Researcher: The target is a fibronectin type-III domain-containing protein from Flavobacteriaceae.

Target sequence: MKIFKNKFNFLLFSLLLGFVLNSCSSDDDGSIANQAPNNFNVVDVANDADLQLQLSWETATDPEGDAISYQVYLDTQNPPQMAIANNLNATTYSIQTDLQPETTYYWMVIAKDANGNTTQSNIDTFTTRELTTGETLIGKWYFESQAGSPPLSECKKNAFINFTDDFFFQLSNYDEDINGDCTLLNSLNGTYQVIDRFQFEISVNGNTEVWNIQTISSTELVVNYNGIIITFIKEE

Starting nanobody, numbered sequentially: QVQLVESGGGLVQAGGSLRLSCAASGFTFSPALMAWYRQAPGKEREWVAAIIVDTGETKYADSVKGRFTISRDNAKNTVYLQMNSLKPEDTAVYYCYVYGGLDYWGQGTQVTVSA

Modelled complex:
């Protein structure tokens, strides 16, 4: 009977459906034709983290042997919302810009196969270190006050010290000229060295001085120069 | 340590002359400007004359132009104020001032011009 053969064809269709259900077992991604990459972890970043990092993670393997690409998420929210890298073939990524100091970050990696199936890593968290004294010192600092002296004029507050990230030093002095215009009087140029968190050394034309740091922050530097307390304000 | 040592003040008759000196020492780096200020009794301290160290350019308050001359001995880091045709209104304590990152003040020297 030809109808009985059609019932057996319906049972073969049921067996094919059962086979498809067995294919869905390991990753629970809902794909019948291709499974998402296997589960993987990121390499934990220890707290007190440097501001320049290389992130790394385990290789995510594809059950079908397909190529895997990676997307890296990192920001200050949990879960992280900002993608900082896309379409990576490696399992490491060097962060392109310095992280903020004393800041808690969250990060994760998404592995993607050739069919667009994805698997998310665990979310890792770390807190970055504070700036070193040398890092905090880098930049331009305006003279604000000298203890025991009259207030500086607005013109003289344009005077500054500048510390570069390649260890150059500049001191520029300003005052009003004969017409009352604020002008640069001179610039002293040299090098500097951070000795420790309390001291730096300045060298100009083979002459050296050590300056003693009372306090330093992202906005204010207070030094003791031979018993004279000087306050500087950092340029924005 | 930076030191400013002033000399040359005193009592003089109107129309007379005085020469003030300020020996500056203890600087590691060259100063930008050296100057004289003065303060009369009951008055605020006022600028008198200045010299820019690197250029030798001088400037004067209007009240002293043509009568006072500021000069500098580069070898000794000494600044002078030659005061001619002195008037009773020039009576004040005269202060040496040095500027280079920091403000440095001398203790002052008295100038008294009698009528």
């Amino acid at each position: 009977m030809k109808i009985f053969k059609n019932k057996f064809n319906f049972l073969l269709f049921s067996l094919l459906l059962g086979f498809v259900l067995n294919s869905c077992s390991s990753d629970d991604d809902g794909s019948i034709a291709n499974q998402a990459p296997n589960n993987f972890n990121v390499v934990d970043v220890a707290n007190d983290a440097d501001l320049q990092l290389q992130l790394s993670w385990e290789t995510a393997t594809d059950p079908e042997g397909d190529a895997i690409s990676y997307q890296v998420y990192l920001d200050t929210q949990n879960p992280p919302q900002m993608a900082i890298a896309n379409n990576l073939n490696a399992t490491t990524y060097s962060i392109q810009t310095d992280l903020q100091p004393e800041t808690t970050y969250y990060w994760m990696v998404i592995a993607k196969d050739a069919n667009g199936n994805t698997t998310q890593s665990n979310i890792d968290t770390f807190t970055t270190r504070e700036l070193t004294t040398g890092e905090t010192l880098i930049g331009k600092w305006y003279f604000e006050s000298q203890a025991g002296s009259p207030p500086l004029s607005e013109c003289k507050k344009n005077a500054f010290i500048n510390f570069t990230d390649d260890f150059f030093f500049q001191l520029s002095n300003y005052d009003e000229d004969i017409n009352g215009d604020c002008t640069l009087l001179n610039s002293l140029n040299g090098t500097y060295q951070v000795i420790d968190r309390f001291q730096f050394e300045i060298s100009v034309n083979g002459n050296t001085e050590v300056w003693n740091i009372q306090t330093i922050s992202s906005t204010e530097l207070v030094v003791n120069y031979n018993g004279i307390i000087i306050t500087f304000i950092k340029e924005e | 340590q930076v030191q400013l040592v002033e000399s040359g003040g005193g009592l003089v008759q109107a129309g007379g002359s005085l020469r003030l000196s300020c020996a500056a020492s203890g600087f590691t780096f060259s100063p930008a400007l050296m100057a004289w200020y003065r303060q009369a009794p009951g008055k605020e301290r006022e600028w008198v004359a200045a010299i820019i160290v690197d250029t030798g350019e001088t400037k004067y308050a209007d009240s002293v132009k043509g009568r006072f001359t500021i000069s500098r001995d580069n070898a000794k880091n000494t600044v002078y104020l030659q005061m001619n045709s002195l008037k009773p209104e020039d009576t004040a304590v005269y202060y040496c001032y040095v500027y280079g990152g920091l403000d440095y003040w001398g203790q002052g020297t008295q100038v008294t011009v009698s009528a």

Modeller: All structures here are computed, and their binding effects are predicted rather than measured.

Researcher: What happens in the first trial, with Ser30Pro in CDR1 and Tyr99Val in CDR3?

Modeller: The modelled interface improves, and this becomes the current lead. Ser30 only grazes the target, and proline makes no steady contact. Valine keeps the tyrosine's packing against target Asn173 and Leu185, but gives up Lys156 and a hydrogen bond to the Tyr174 backbone. Binder Gly100 gains a backbone hydrogen bond to target Asn173. Neither mutation can be credited alone.

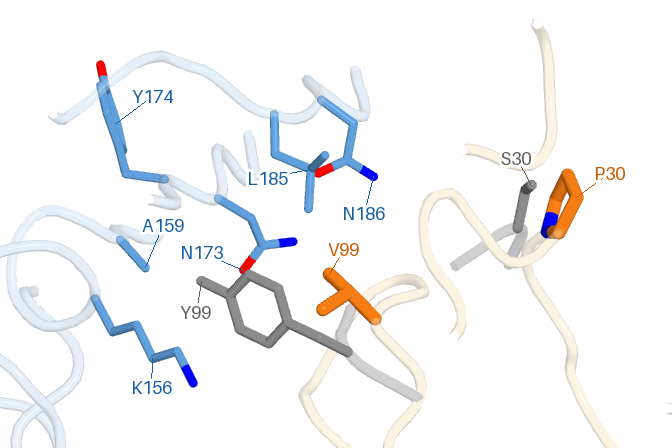
Ser30Pro and Tyr99Val with target Lys156, Asn173 and Leu185, showing old side chains in gray, new ones in orange and target residues in blue. Only one of the repeated predictions is pictured each time, with dashes for its possible hydrogen bonds; the description keeps to bonds found in a majority of the models.

Researcher: What about Phe29Tyr in CDR1?

Modeller: Predicted affinity is about the same, so Phe29 stays. Phenylalanine lies against target Leu188, Ile202, Val204 and Glu209. Tyrosine hydrogen-bonds to Glu209 but loses Ile202, so a polar gain may offset a hydrophobic loss.

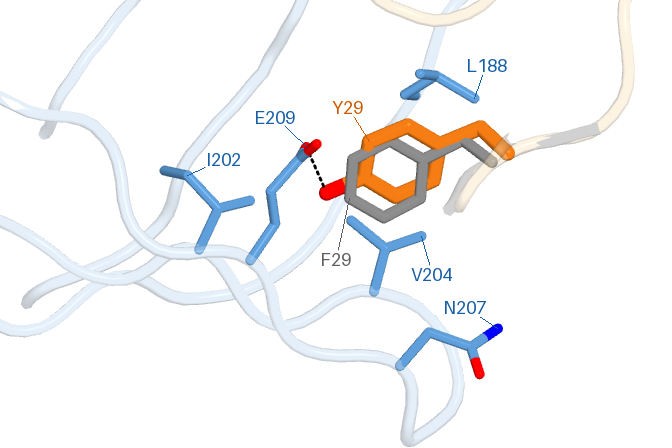
Phe29Tyr with target Leu188, Ile202, Val204 and Glu209.

Researcher: And Asp103Ser in CDR3?

Modeller: This is expected to be a stronger binder and is carried forward. The aspartate's backbone hydrogen-bonds to target Gln146, whereas serine only brushes Phe143 and Gln146. The contacts don't explain the gain, though removing a charge with no evident partner might help.

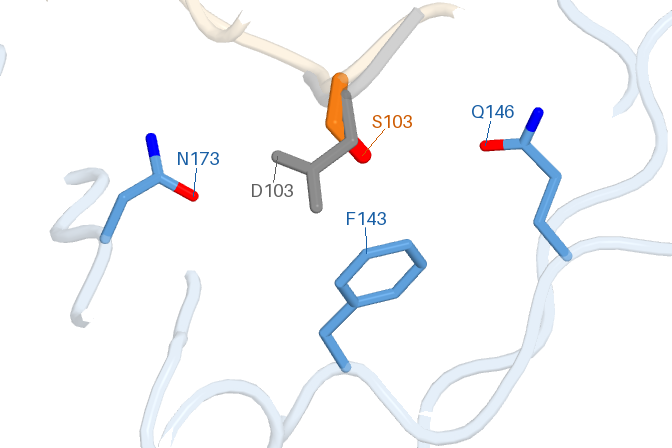
Asp103Ser with target Phe143, Gln146 and Asn173.

Researcher: How do Val99Tyr and Gly101Phe fare together in CDR3?

Modeller: The modelled interface deteriorates sharply, and both are dropped. Tyrosine regains target Lys156 but loses Asn173. Phenylalanine keeps the glycine's backbone bond to target Asn173 and reaches the hydrophobic Ile161, Leu171, Trp211 and Phe232. However, the binder shifts, and its Tyr37 loses a hydrogen bond to target Lys156. Added bulk may be responsible, but this trial cannot separate the mutations.

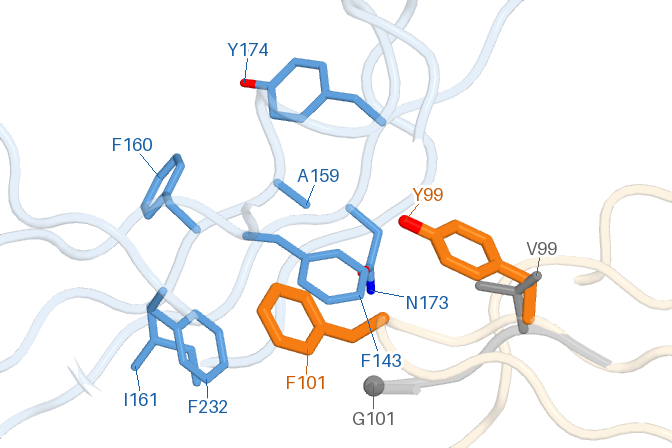
Val99Tyr and Gly101Phe with target Ile161, Asn173 and Phe232, the old binder overlaid on the new pose.

Researcher: What of Ala32Pro in CDR1 with Ser103Asp in CDR3?

Modeller: Predicted affinity is far lower, so the current lead stands. There, Ala32 rests against target Leu185 and Asn186, while Ser103 makes only glancing contact. The variant cannot be placed reliably on the target, so its contacts are unknown. Aspartate reverses an earlier gain and proline might distort CDR1, but their shares of the loss are unclear.

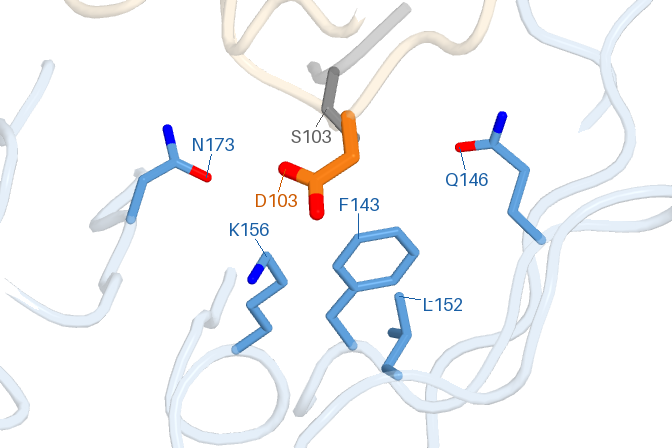
Ser103Asp with target Phe143, Gln146 and Lys156.

Researcher: What does Leu102Trp do in CDR3?

Modeller: It is expected to give a weaker binder and is set aside. Leucine sits against target Trp211, Tyr225 and Ile230. Tryptophan loses Tyr225 while adding Phe143, Phe232 and a hydrogen bond to Gln146. Meanwhile, binder Gly101 loses its backbone bond to target Asn173, suggesting that the rigid ring fits at the expense of its surroundings.

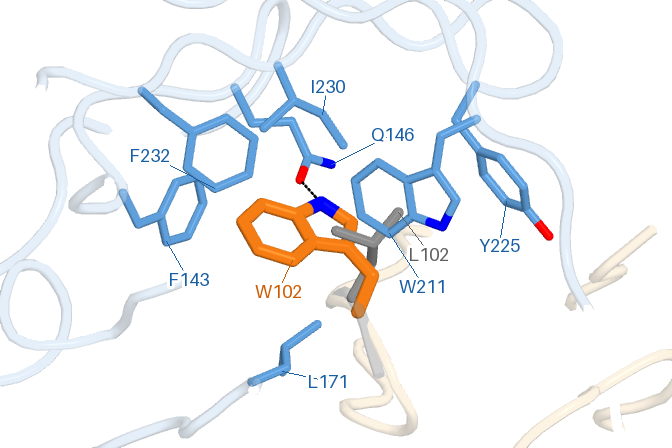
Leu102Trp with target Phe143, Gln146, Trp211 and Tyr225.

Researcher: And Leu102Ile?

Modeller: The modelled interface is about as good as before, and leucine remains. Isoleucine keeps the same target partners and adds Phe143. This hydrophobic patch seems to accept either branched aliphatic side chain.

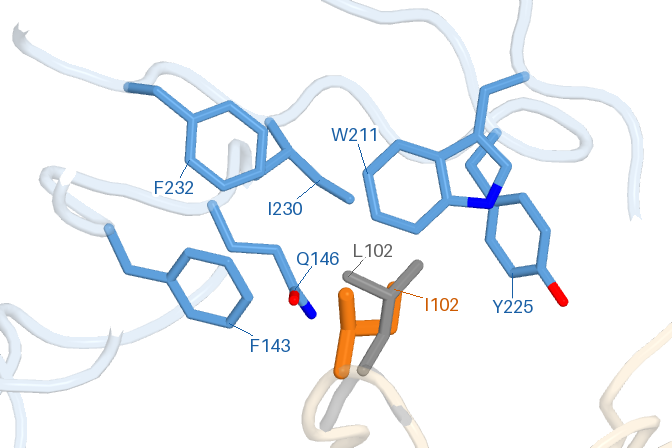
Leu102Ile with target Phe143, Trp211, Tyr225 and Ile230.

Researcher: What follows from Phe29Leu in CDR1 plus Gly100Pro in CDR3?

Modeller: A much weaker binder is expected, so neither is kept. Of the phenylalanine's broad target patch, leucine retains only Val204. Proline, which has no backbone NH, loses the glycine's hydrogen bonds to target Asn173 and Asn186. Reduced hydrophobic coverage, a constrained loop or both could be at fault.

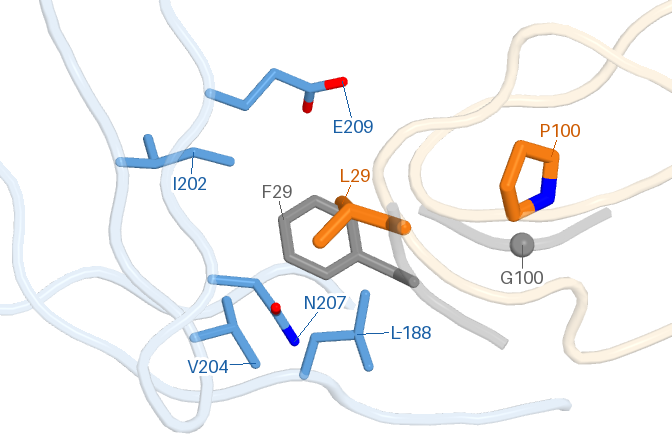
Phe29Leu and Gly100Pro with target Leu188, Ile202 and Val204.

Researcher: How about Thr28Gln in CDR1?

Modeller: Predicted affinity is lower, and Thr28 stays. Threonine touches target Asn207 and hydrogen-bonds to Glu209. Glutamine still touches Glu209 but loses both that bond and Asn207. The short side chain probably holds its hydroxyl at a suitable distance from the glutamate.

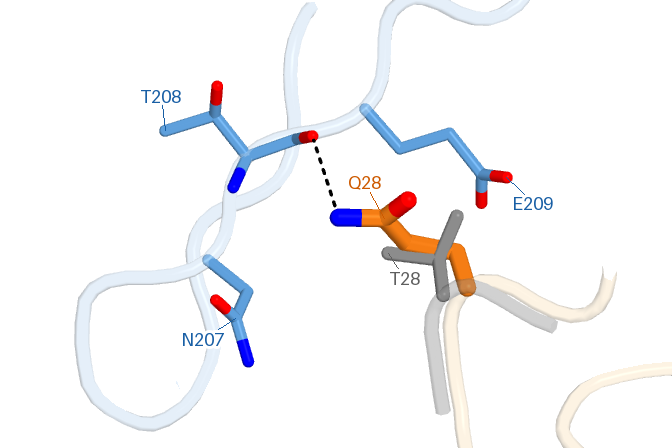
Thr28Gln with target Asn207, Thr208 and Glu209.

Researcher: What happens with Gly100Ala in CDR3?

Modeller: Predicted affinity is higher, making this the current lead. The glycine's backbone bonds to target Asn173 and Asn186 disappear, and alanine has no persistent contact. Elsewhere, binder Thr28 gains target Thr208, binder Leu102 gains target Phe143, and the binder's Ser103 backbone bonds to target Gln146. The benefit may be indirect, with alanine gently steadying the loop in a useful shape.

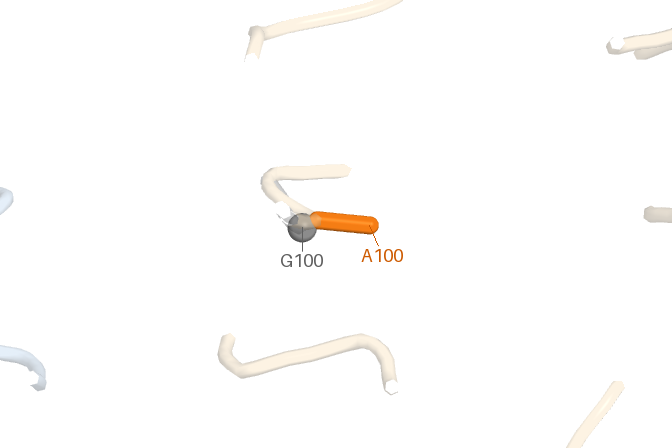
Gly100Ala, with no target residue near enough to be drawn.

Researcher: And Thr28Val in CDR1?

Modeller: The modelled interface deteriorates, so threonine is retained. Valine has a similar shape and still meets target Asn207 and Glu209, but loses Thr208 and the hydrogen bond to Glu209. Together with the glutamine trial, this points to a well-placed hydroxyl as the useful feature.

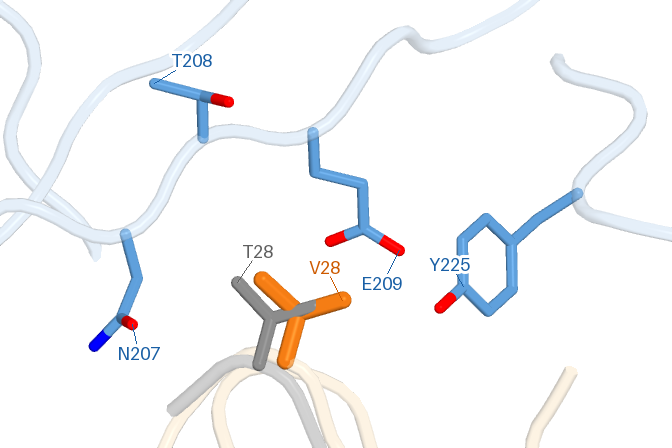
Thr28Val with target Asn207, Thr208 and Glu209.

Researcher: How does Tyr104Leu fare in CDR3?

Modeller: This is expected to be a weaker binder and is not adopted. Tyrosine leans on target Ile228, and leucine touches Tyr225 as well. Yet the contacts that binder Thr28, Leu102 and Ser103 gained with Ala100 vanish, so the ring may help position the binder.

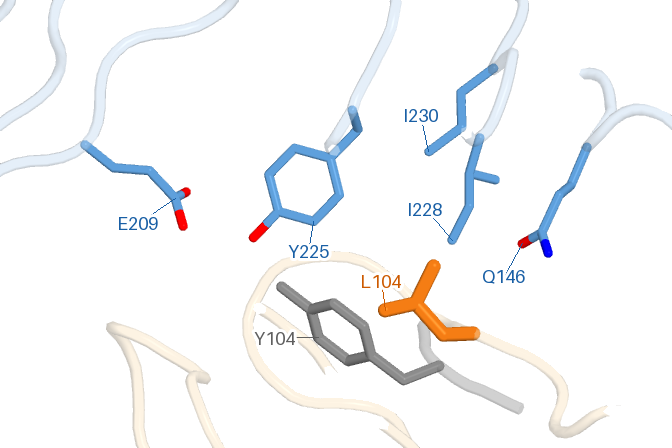
Tyr104Leu with target Gln146, Tyr225 and Ile228.

Researcher: What does Gly101Phe do on its own?

Modeller: Predicted affinity is much lower, and glycine stays. The backbone bond to target Asn173 survives, and the ring again reaches Ile161, Leu171, Trp211 and Phe232. The binder again shifts, with its Thr28 and Phe29 both losing target Asn207. Making room for the ring apparently costs more than its contacts return, even without Val99Tyr.

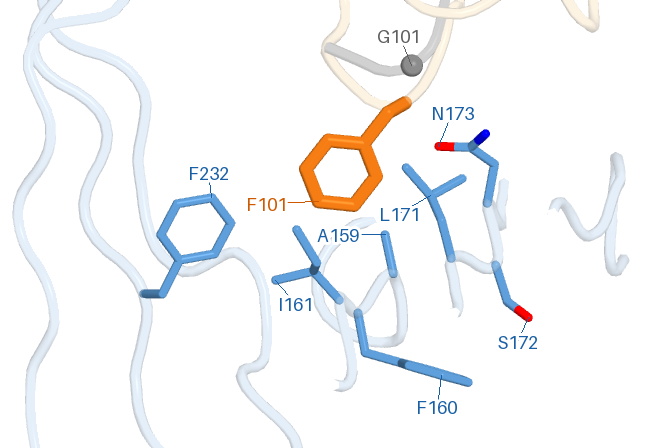
Gly101Phe with target Ile161, Leu171, Asn173 and Phe232.

Researcher: What about Ala32Tyr in CDR1?

Modeller: The modelled interface deteriorates greatly, leaving the current lead in place. Tyrosine keeps the alanine's target partners, Leu185 and Asn186, and adds a hydrogen bond to the Leu185 backbone. But binder Thr28 loses target Asn207 and Thr208, and binder Leu102 loses target Phe143. Bulk here may keep both loops from settling closely.

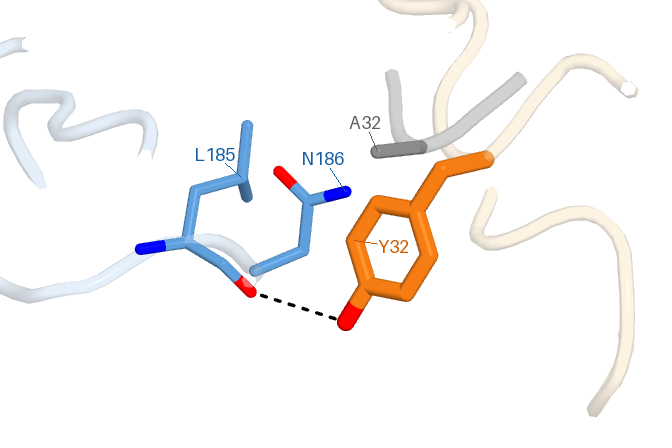
Ala32Tyr with target Leu185 and Asn186.

Researcher: And Ala32Gly?

Modeller: A far weaker binder is expected, so alanine remains. Glycine hardly reaches target Leu185 and Asn186, and binder Phe29 loses target Asn207 and Glu209. The alanine methyl probably fills a small space and may also restrain the loop.

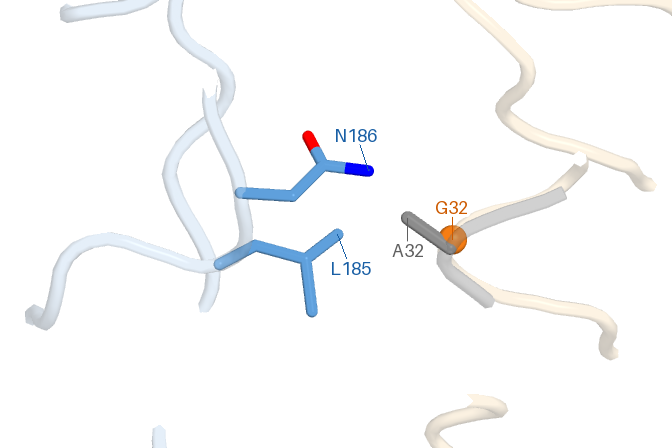
Ala32Gly with target Leu185 and Asn186.

Researcher: What comes of Ser103Gly in CDR3?

Modeller: Predicted affinity is essentially unchanged, and serine is kept. Both residues bond to target Gln146 through their backbone, which suggests that the serine side chain contributes little.

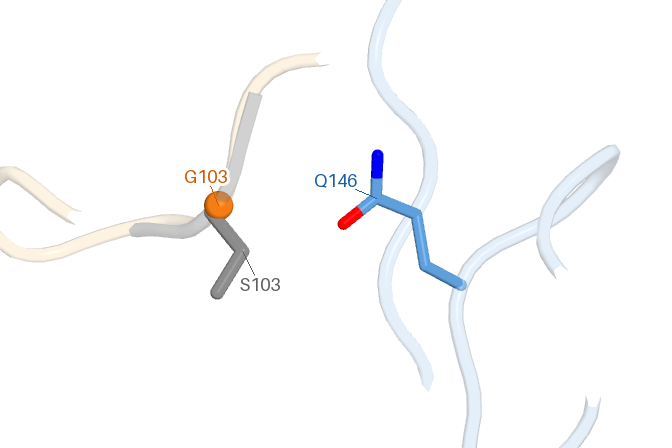
Ser103Gly with target Gln146.

Researcher: How about Leu102Tyr in the same loop?

Modeller: The modelled interface deteriorates severely, and leucine stays. Tyrosine keeps target Trp211, Tyr225 and Ile230 but loses Phe143, while binder Thr28 and Phe29 lose target Asn207. The larger tryptophan does less harm in its own trial, so ring shape and a hydroxyl in hydrophobic surroundings may matter more than size.

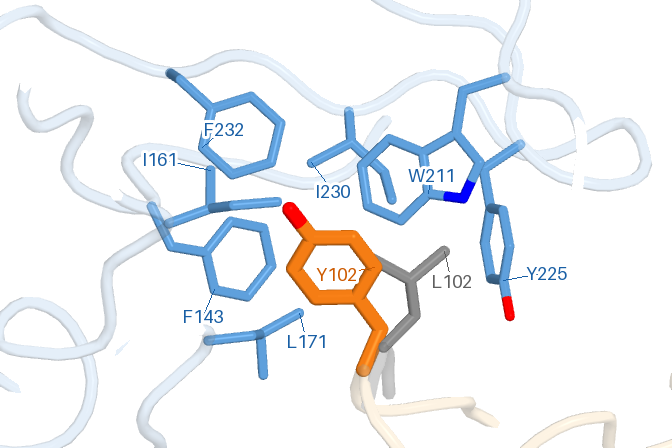
Leu102Tyr with target Phe143, Trp211, Tyr225 and Ile230.

Researcher: Which design is best overall?

Modeller: The one carrying Ser30Pro, Tyr99Val, Gly100Ala and Asp103Ser. Its predicted affinity is far higher than the starting nanobody's, and its interface is modelled with confidence.

Final sequence: QVQLVESGGGLVQAGGSLRLSCAASGFTFPPALMAWYRQAPGKEREWVAAIIVDTGETKYADSVKGRFTISRDNAKNTVYLQMNSLKPEDTAVYYCYVVAGLSYWGQGTQVTVSA

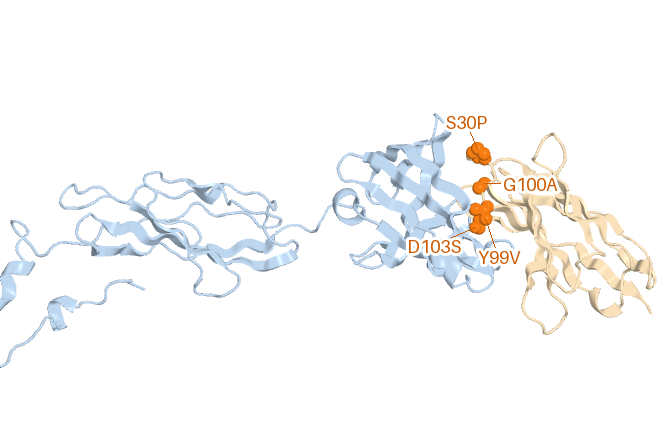
The whole final complex, with the target pale blue, the binder pale orange and side chains that differ from the start as orange spheres.

Researcher: What does this target want from a binder?

Modeller: The predictions favor covering its hydrophobic patches with an aromatic ring at binder position 29, against target Leu188 and Val204, and leucine or isoleucine at binder position 102, against target Phe143, Trp211, Tyr225 and Ile230. They also favor the binder's Thr28 hydroxyl for target Glu209, its Ala32 methyl for target Leu185 and Asn186, and its Tyr104 ring beside target Ile228.

In CDR3, small residues do well: alanine at 100, glycine at 101 with its backbone bond to target Asn173, and serine or glycine at 103. Binder Pro30 and Val99 are supported only as a pair.

The predictions argue against aromatic rings at binder positions 32, 101 and 102, glycine at 32, glutamine or valine at 28, aspartate at 103 and leucine at 104. Extra contacts from a bulkier side chain repeatedly come with losses elsewhere, so the fit of the whole interface is the better guide.